The target was an XRE family transcriptional regulator from Listeria, possibly a single domain of it.

Target sequence: MYVDINGLKKKISEKNKSINNVADYLGIDRSTFYRKLQNGGLTFTIREVHKIVDGIPLSKKEATEIFLCKKSLKCDKQKLVKN

Starting nanobody, numbered sequentially along the chain: DVQLVESGGGLVQPGGSLRLSCAYSGSGFSSYAFDWYRQAPGKERELVAGIDWRRRTGADSTNYADSVKGRFTISRDSAKNTVYLQMNSLKPEDTAVYYCNAMEFSGLSVTKYWGQGTQVTVSS

All structures and binding effects described here were computed by a prediction model, and none was measured experimentally.

The first step replaced the binder's Ser31 with Asp, Trp53 with Tyr and Lys112 with Glu. Predicted affinity rose, and this became the working design. In CDR3, Glu112 packed against and hydrogen-bonded to target Tyr34, which the lysine had only grazed, plausibly because a carboxylate readily accepts a bond from a tyrosine hydroxyl. Asp31 kept a backbone hydrogen bond to target Arg30, while Tyr53 made no lasting contact.

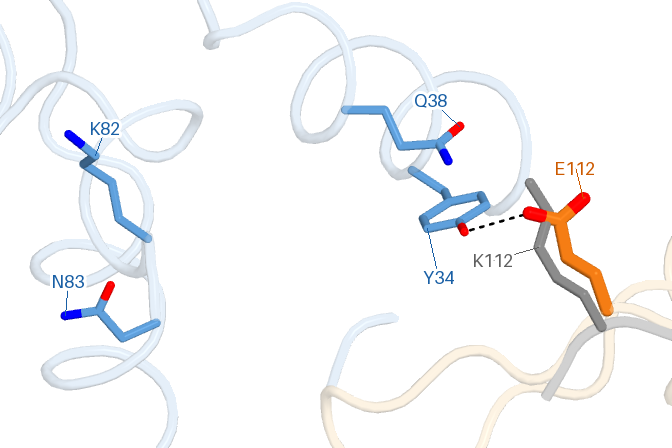
Lys112 to Glu near target Tyr34, with the old side chain gray, the new one orange and target residues blue. Only one of the repeated predictions is pictured each time, with dashes for its possible hydrogen bonds; the text counts only contacts that most of the models share.

Next came Asp31 to Trp, Ala33 to Tyr and Val110 to Ile. The predicted effect was strongly negative, and no reliable complex emerged. The first two positions, in CDR1, had faced target Arg30, and Val110 had rested on target Tyr34. Three larger side chains may have crowded the fit.

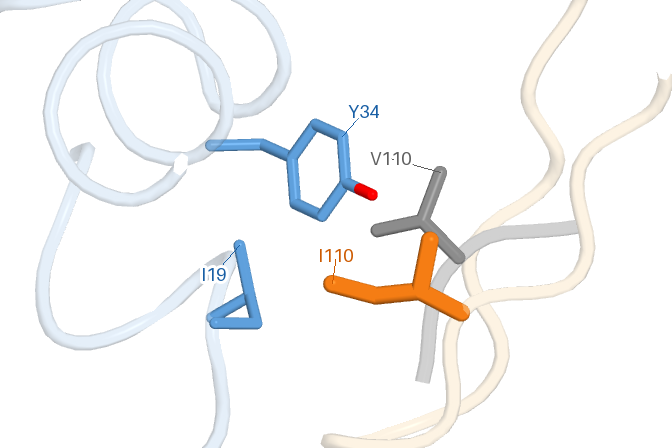
Val110 to Ile, with target Ile19 and Tyr34.

Asp52 to Ser, Arg54 to Leu and Arg56 to Leu, all in CDR2, came out far behind in the prediction. Asp52 had formed a salt bridge with target Arg30, and Arg54 another with target Asp29. Both disappeared, and the leucines' packing on target Asp24, Tyr25 and Gly27 apparently could not make up for the lost charge pairing.

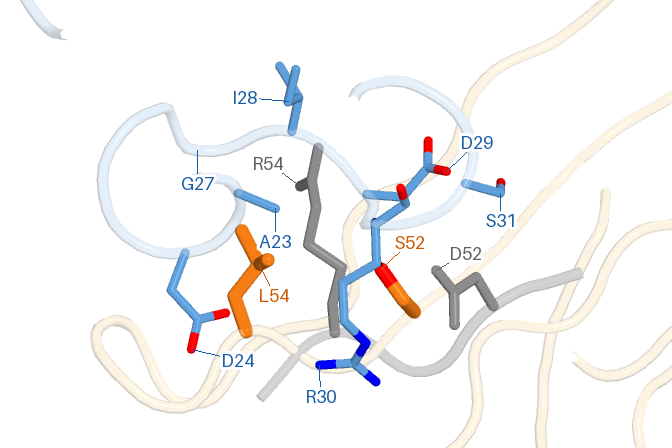
Asp52 to Ser and Arg54 to Leu beside target Gly27 through Ser31.

With Arg54 to Leu, Phe105 to Glu and Leu108 to Glu, predicted affinity fell sharply. The model could not place this variant with confidence. Phe105 had lain against target Ile19 and Arg30, and Leu108 against target Lys9, Ile12, Ser13 and Ser18. Carboxylates are costly to bury and probably suited these sites poorly, although the Arg54 salt bridge was also removed.

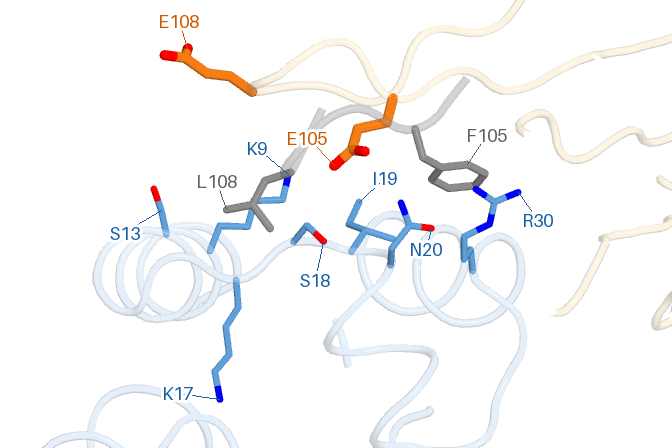
Leu108 to Glu and Phe105 to Glu, laid onto the earlier pose near target Lys9, Ser13, Ile19 and Arg30.

Asp52 to Glu with Thr57 to Ile gave a better predicted binder, which became the working design. Glu52 kept the salt bridge to target Arg30 and the bonds to the target backbone, and added a hydrogen bond to target Ser31, on which Phe105 now packed. The longer side chain may have reached this site more comfortably, despite the like charge of target Asp29 nearby. Position 57 had no steady contact before or after.

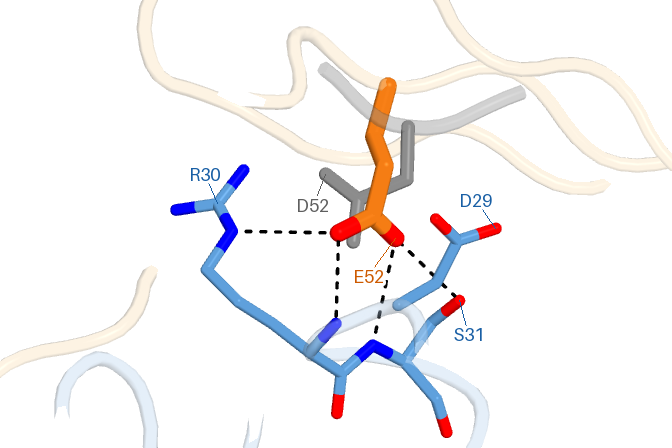
Asp52 to Glu among target Asp29, Arg30 and Ser31.

The following step, Asn101 to Asp and Met103 to Asn, had a large negative predicted effect. Met103 had spanned target Ser31 and Tyr34, whereas the shorter, polar asparagine only brushed Tyr34, and Glu112 lost its packing on that ring too. Position 101 stayed out of contact, so lost packing seemed the likelier cause.

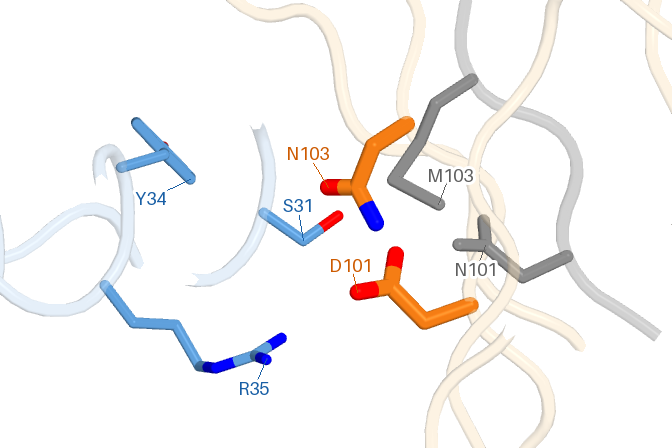
Met103 to Asn and Asn101 to Asp, with target Ser31, Tyr34 and Arg35.

Tyr32 to Thr, Arg56 to Ser and Ser109 to Asp left predicted affinity essentially unchanged, and were not kept. Positions 32 and 109 had little or no contact either way. Ser56 gave up packing on target Asp24, while the binder's Asp31 gained a salt bridge to target Arg30, so losses and gains may have cancelled.

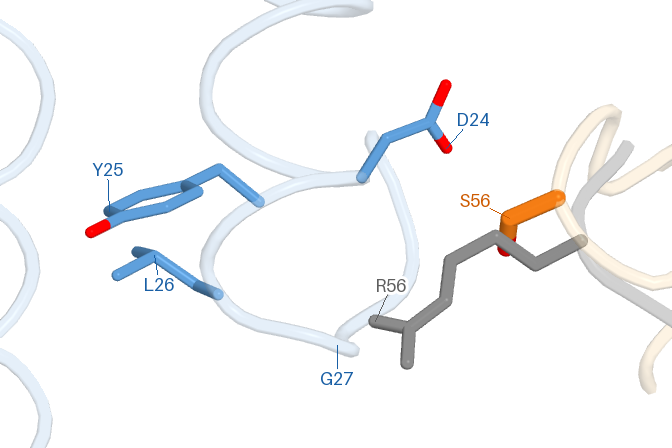
Arg56 to Ser beside target Asp24 through Gly27.

Asp35 to Gln together with Phe105 to Ile made a poorer predicted binder. The salt bridge to target Arg35 became a hydrogen bond. Ile105 still touched target Ile19 and Arg30 but, lacking the broad ring, missed target Ser31. Glu112 also lost its hydrogen bond to target Tyr34. Either replacement could have been responsible.

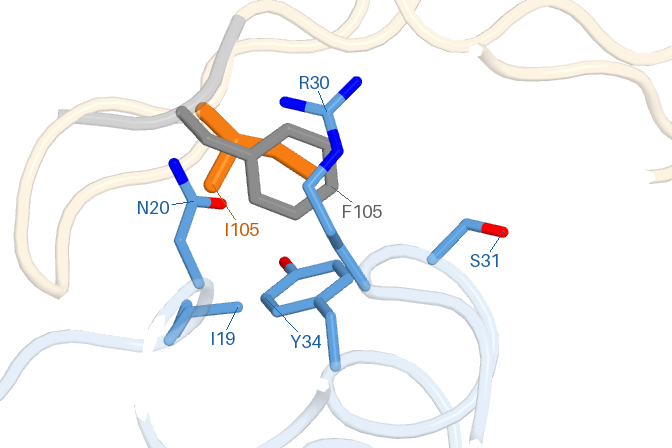
Phe105 to Ile among target Ile19, Arg30, Ser31 and Tyr34.

After Asp31 to Arg and Ala33 to Ile, predicted affinity fell. Arg31 lost the backbone bond to target Arg30 and brought a like charge toward it. Ile33 packed on target Arg30 and Ser31, but Met103 and Phe105 both lost contact with that serine, suggesting that the added bulk displaced them.

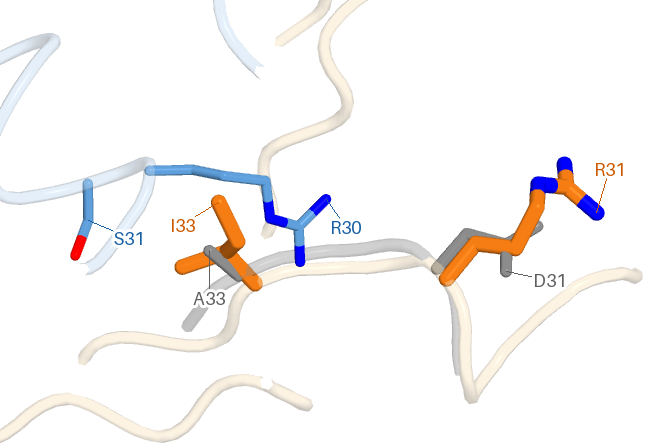
Ala33 to Ile and Asp31 to Arg facing target Arg30 and Ser31.

A step combining Glu52 to Arg, Arg54 to Val and Glu112 to Asn finished far behind in the prediction. It yielded no dependable pose. The acid paired with target Arg30 had become a positive charge, and valine could not form the salt bridge with target Asp29, either of which might have unsettled CDR2.

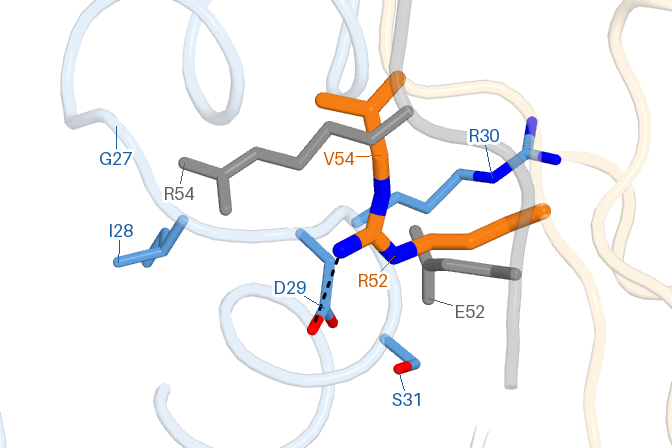
Glu52 to Arg and Arg54 to Val, with target Gly27 through Ser31.

The predicted effect of Ala33 to Glu, Phe105 to Ser and Leu108 to Met was also strongly negative. The binding arrangement was left uncertain. Serine could hardly have covered target Ile19, Arg30 and Ser31 as the phenyl ring had, but its share of the loss could not be separated from the other two replacements.

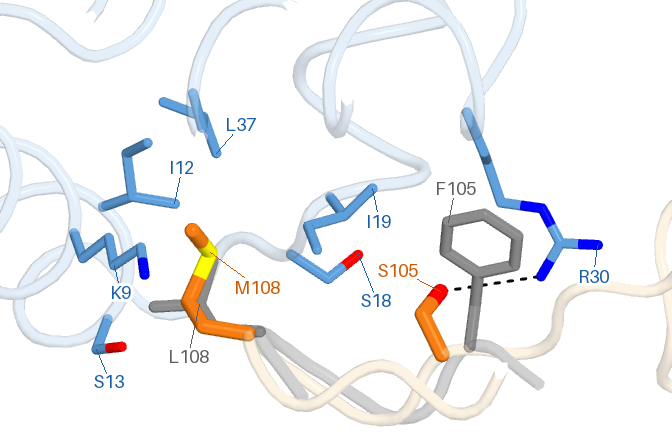
Leu108 to Met and Phe105 to Ser near target Lys9, Ile12, Ile19 and Arg30.

Asp35 to Ser, Glu104 to Gln and Ser109 to Asp came out ahead in the prediction, and all three entered the working design. The binder's Ser35 hydrogen-bonded to target Arg35 in place of the salt bridge, and the other two positions made no stable contact. The contacts did not explain the gain, but showed that this arginine could take a neutral partner.

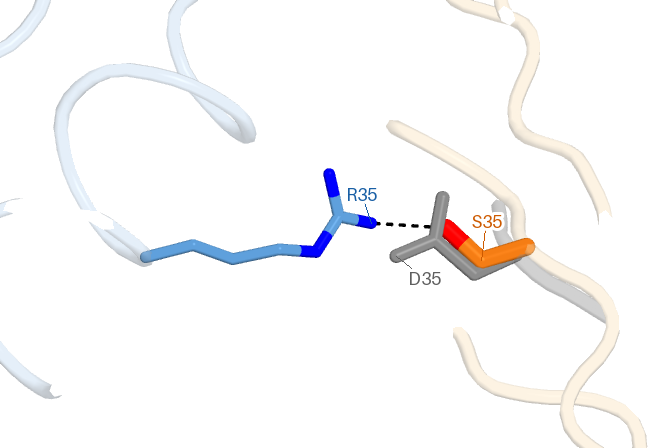
Asp35 to Ser opposite target Arg35.

Then came Asp31 to Ser, Glu52 to Asp and Arg54 to Ser, and predicted affinity fell. The binder's Ser31 kept its backbone bond to target Arg30. Asp52 held the salt bridge to that arginine but none of the glutamate's hydrogen bonds. Ser54 scarcely reached target Asp29, and although Arg56 took over that salt bridge, it apparently compensated only in part.

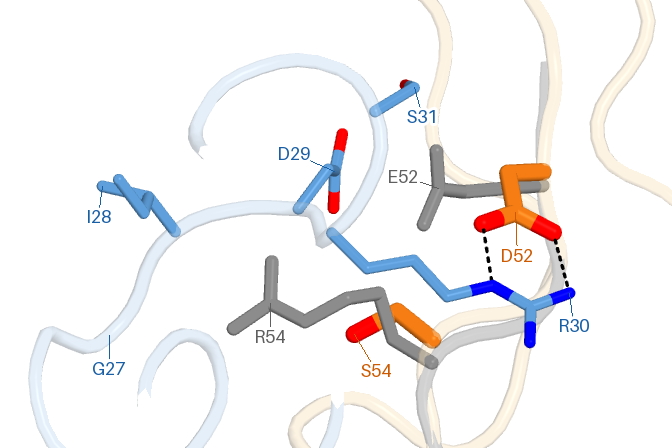
Glu52 to Asp and Arg54 to Ser beside target Ile28 through Ser31.

Glu52 to Ser, Arg54 to Ser and Arg56 to Ser produced a much poorer predicted binder. No trustworthy complex was found. The replacements removed the salt-bridge partners of target Arg30 and Asp29, along with the arginine that had stood in during the previous step, which may explain the steeper fall.

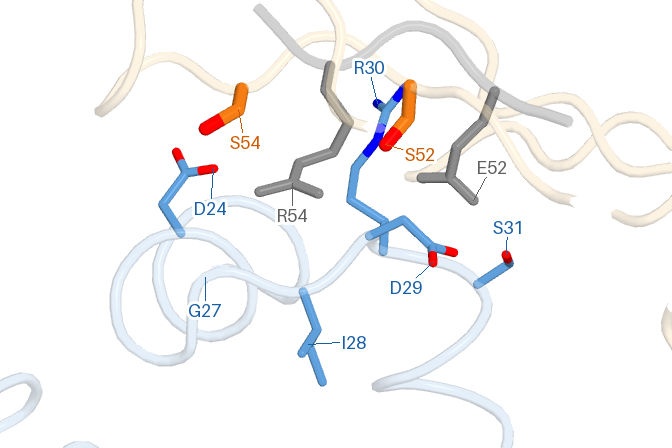
Glu52 to Ser and Arg54 to Ser, with target Asp29, Arg30 and their neighbours.

For Ala33 to Met, Gly107 to Leu and Leu108 to Ala, predicted affinity fell steeply. The model settled on no convincing pose. Gly107 had made a backbone-to-backbone hydrogen bond with target Ile19, a close approach that a leucine might obstruct. Alanine was probably too small to fill the site of Leu108 by target Ile12.

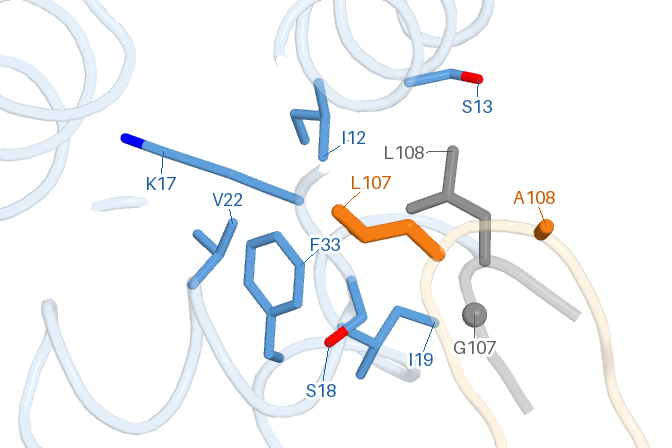
Gly107 to Leu and Leu108 to Ala, laid onto the earlier pose near target Ile12, Ser13, Ser18 and Ile19.

Ser35 to Asp, Ile57 to Thr and Glu112 to Gln had a negative predicted effect. The salt bridge to target Arg35 returned, and position 57 remained out of contact. Gln112 still hydrogen-bonded to target Tyr34, but neither it nor Met103 packed on the ring any longer, a loss that may have outweighed the restored charge pair.

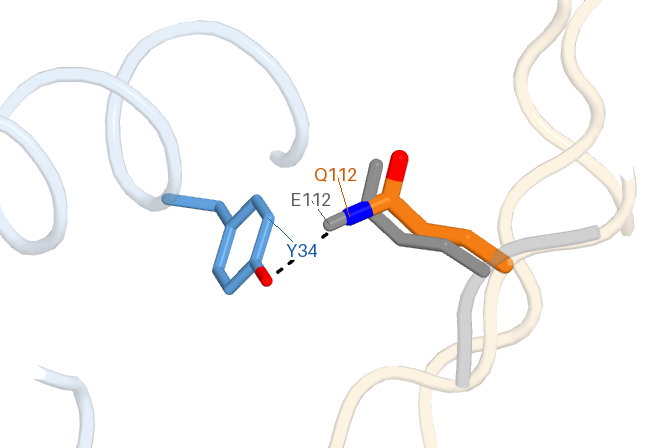
Glu112 to Gln next to target Tyr34.

The best design was the working design from the twelfth step, a far better predicted binder than the start, with a confidently modelled interface. It carried Ser31 to Asp, Asp35 to Ser, Asp52 to Glu, Trp53 to Tyr, Thr57 to Ile, Glu104 to Gln, Ser109 to Asp and Lys112 to Glu.

Final sequence: DVQLVESGGGLVQPGGSLRLSCAYSGSGFSDYAFSWYRQAPGKERELVAGIEYRRRIGADSTNYADSVKGRFTISRDSAKNTVYLQMNSLKPEDTAVYYCNAMQFSGLDVTEYWGQGTQVTVSS

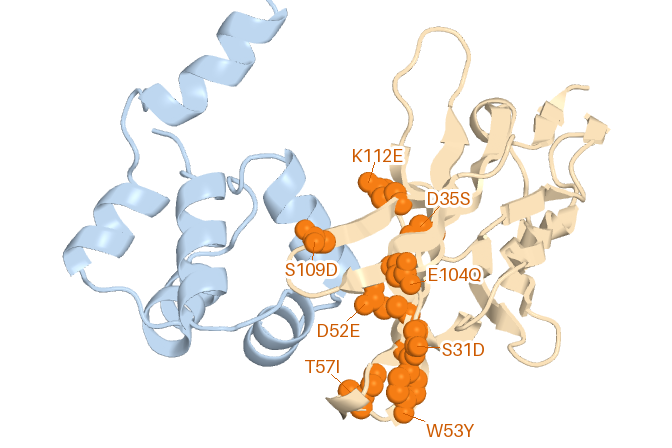
The final complex, with the target pale blue, the binder pale orange and side chains that differ from the start as orange spheres.

Since replacements always came in groups, individual preferences remain inferences. The predictions favored complementary charges in CDR2: Glu52 for target Arg30 and Ser31, and Arg54 for target Asp29. In CDR3 they favored close packing, with Phe105 over target Ile19 and Arg30, Gly107 against the Ile19 backbone, and Leu108 by target Ile12. Target Tyr34 was best served by Met103, Val110 and the hydrogen-bonding Glu112. Target Arg35 needed no salt bridge, pairing instead with the binder's Ser35 and Tyr37 and resting on its Leu47. The predictions argued against stripping the charges from binder positions 52 and 54, enlarging Ala33, putting bulky residues at 31, and placing small or charged side chains at 103, 105 or 108.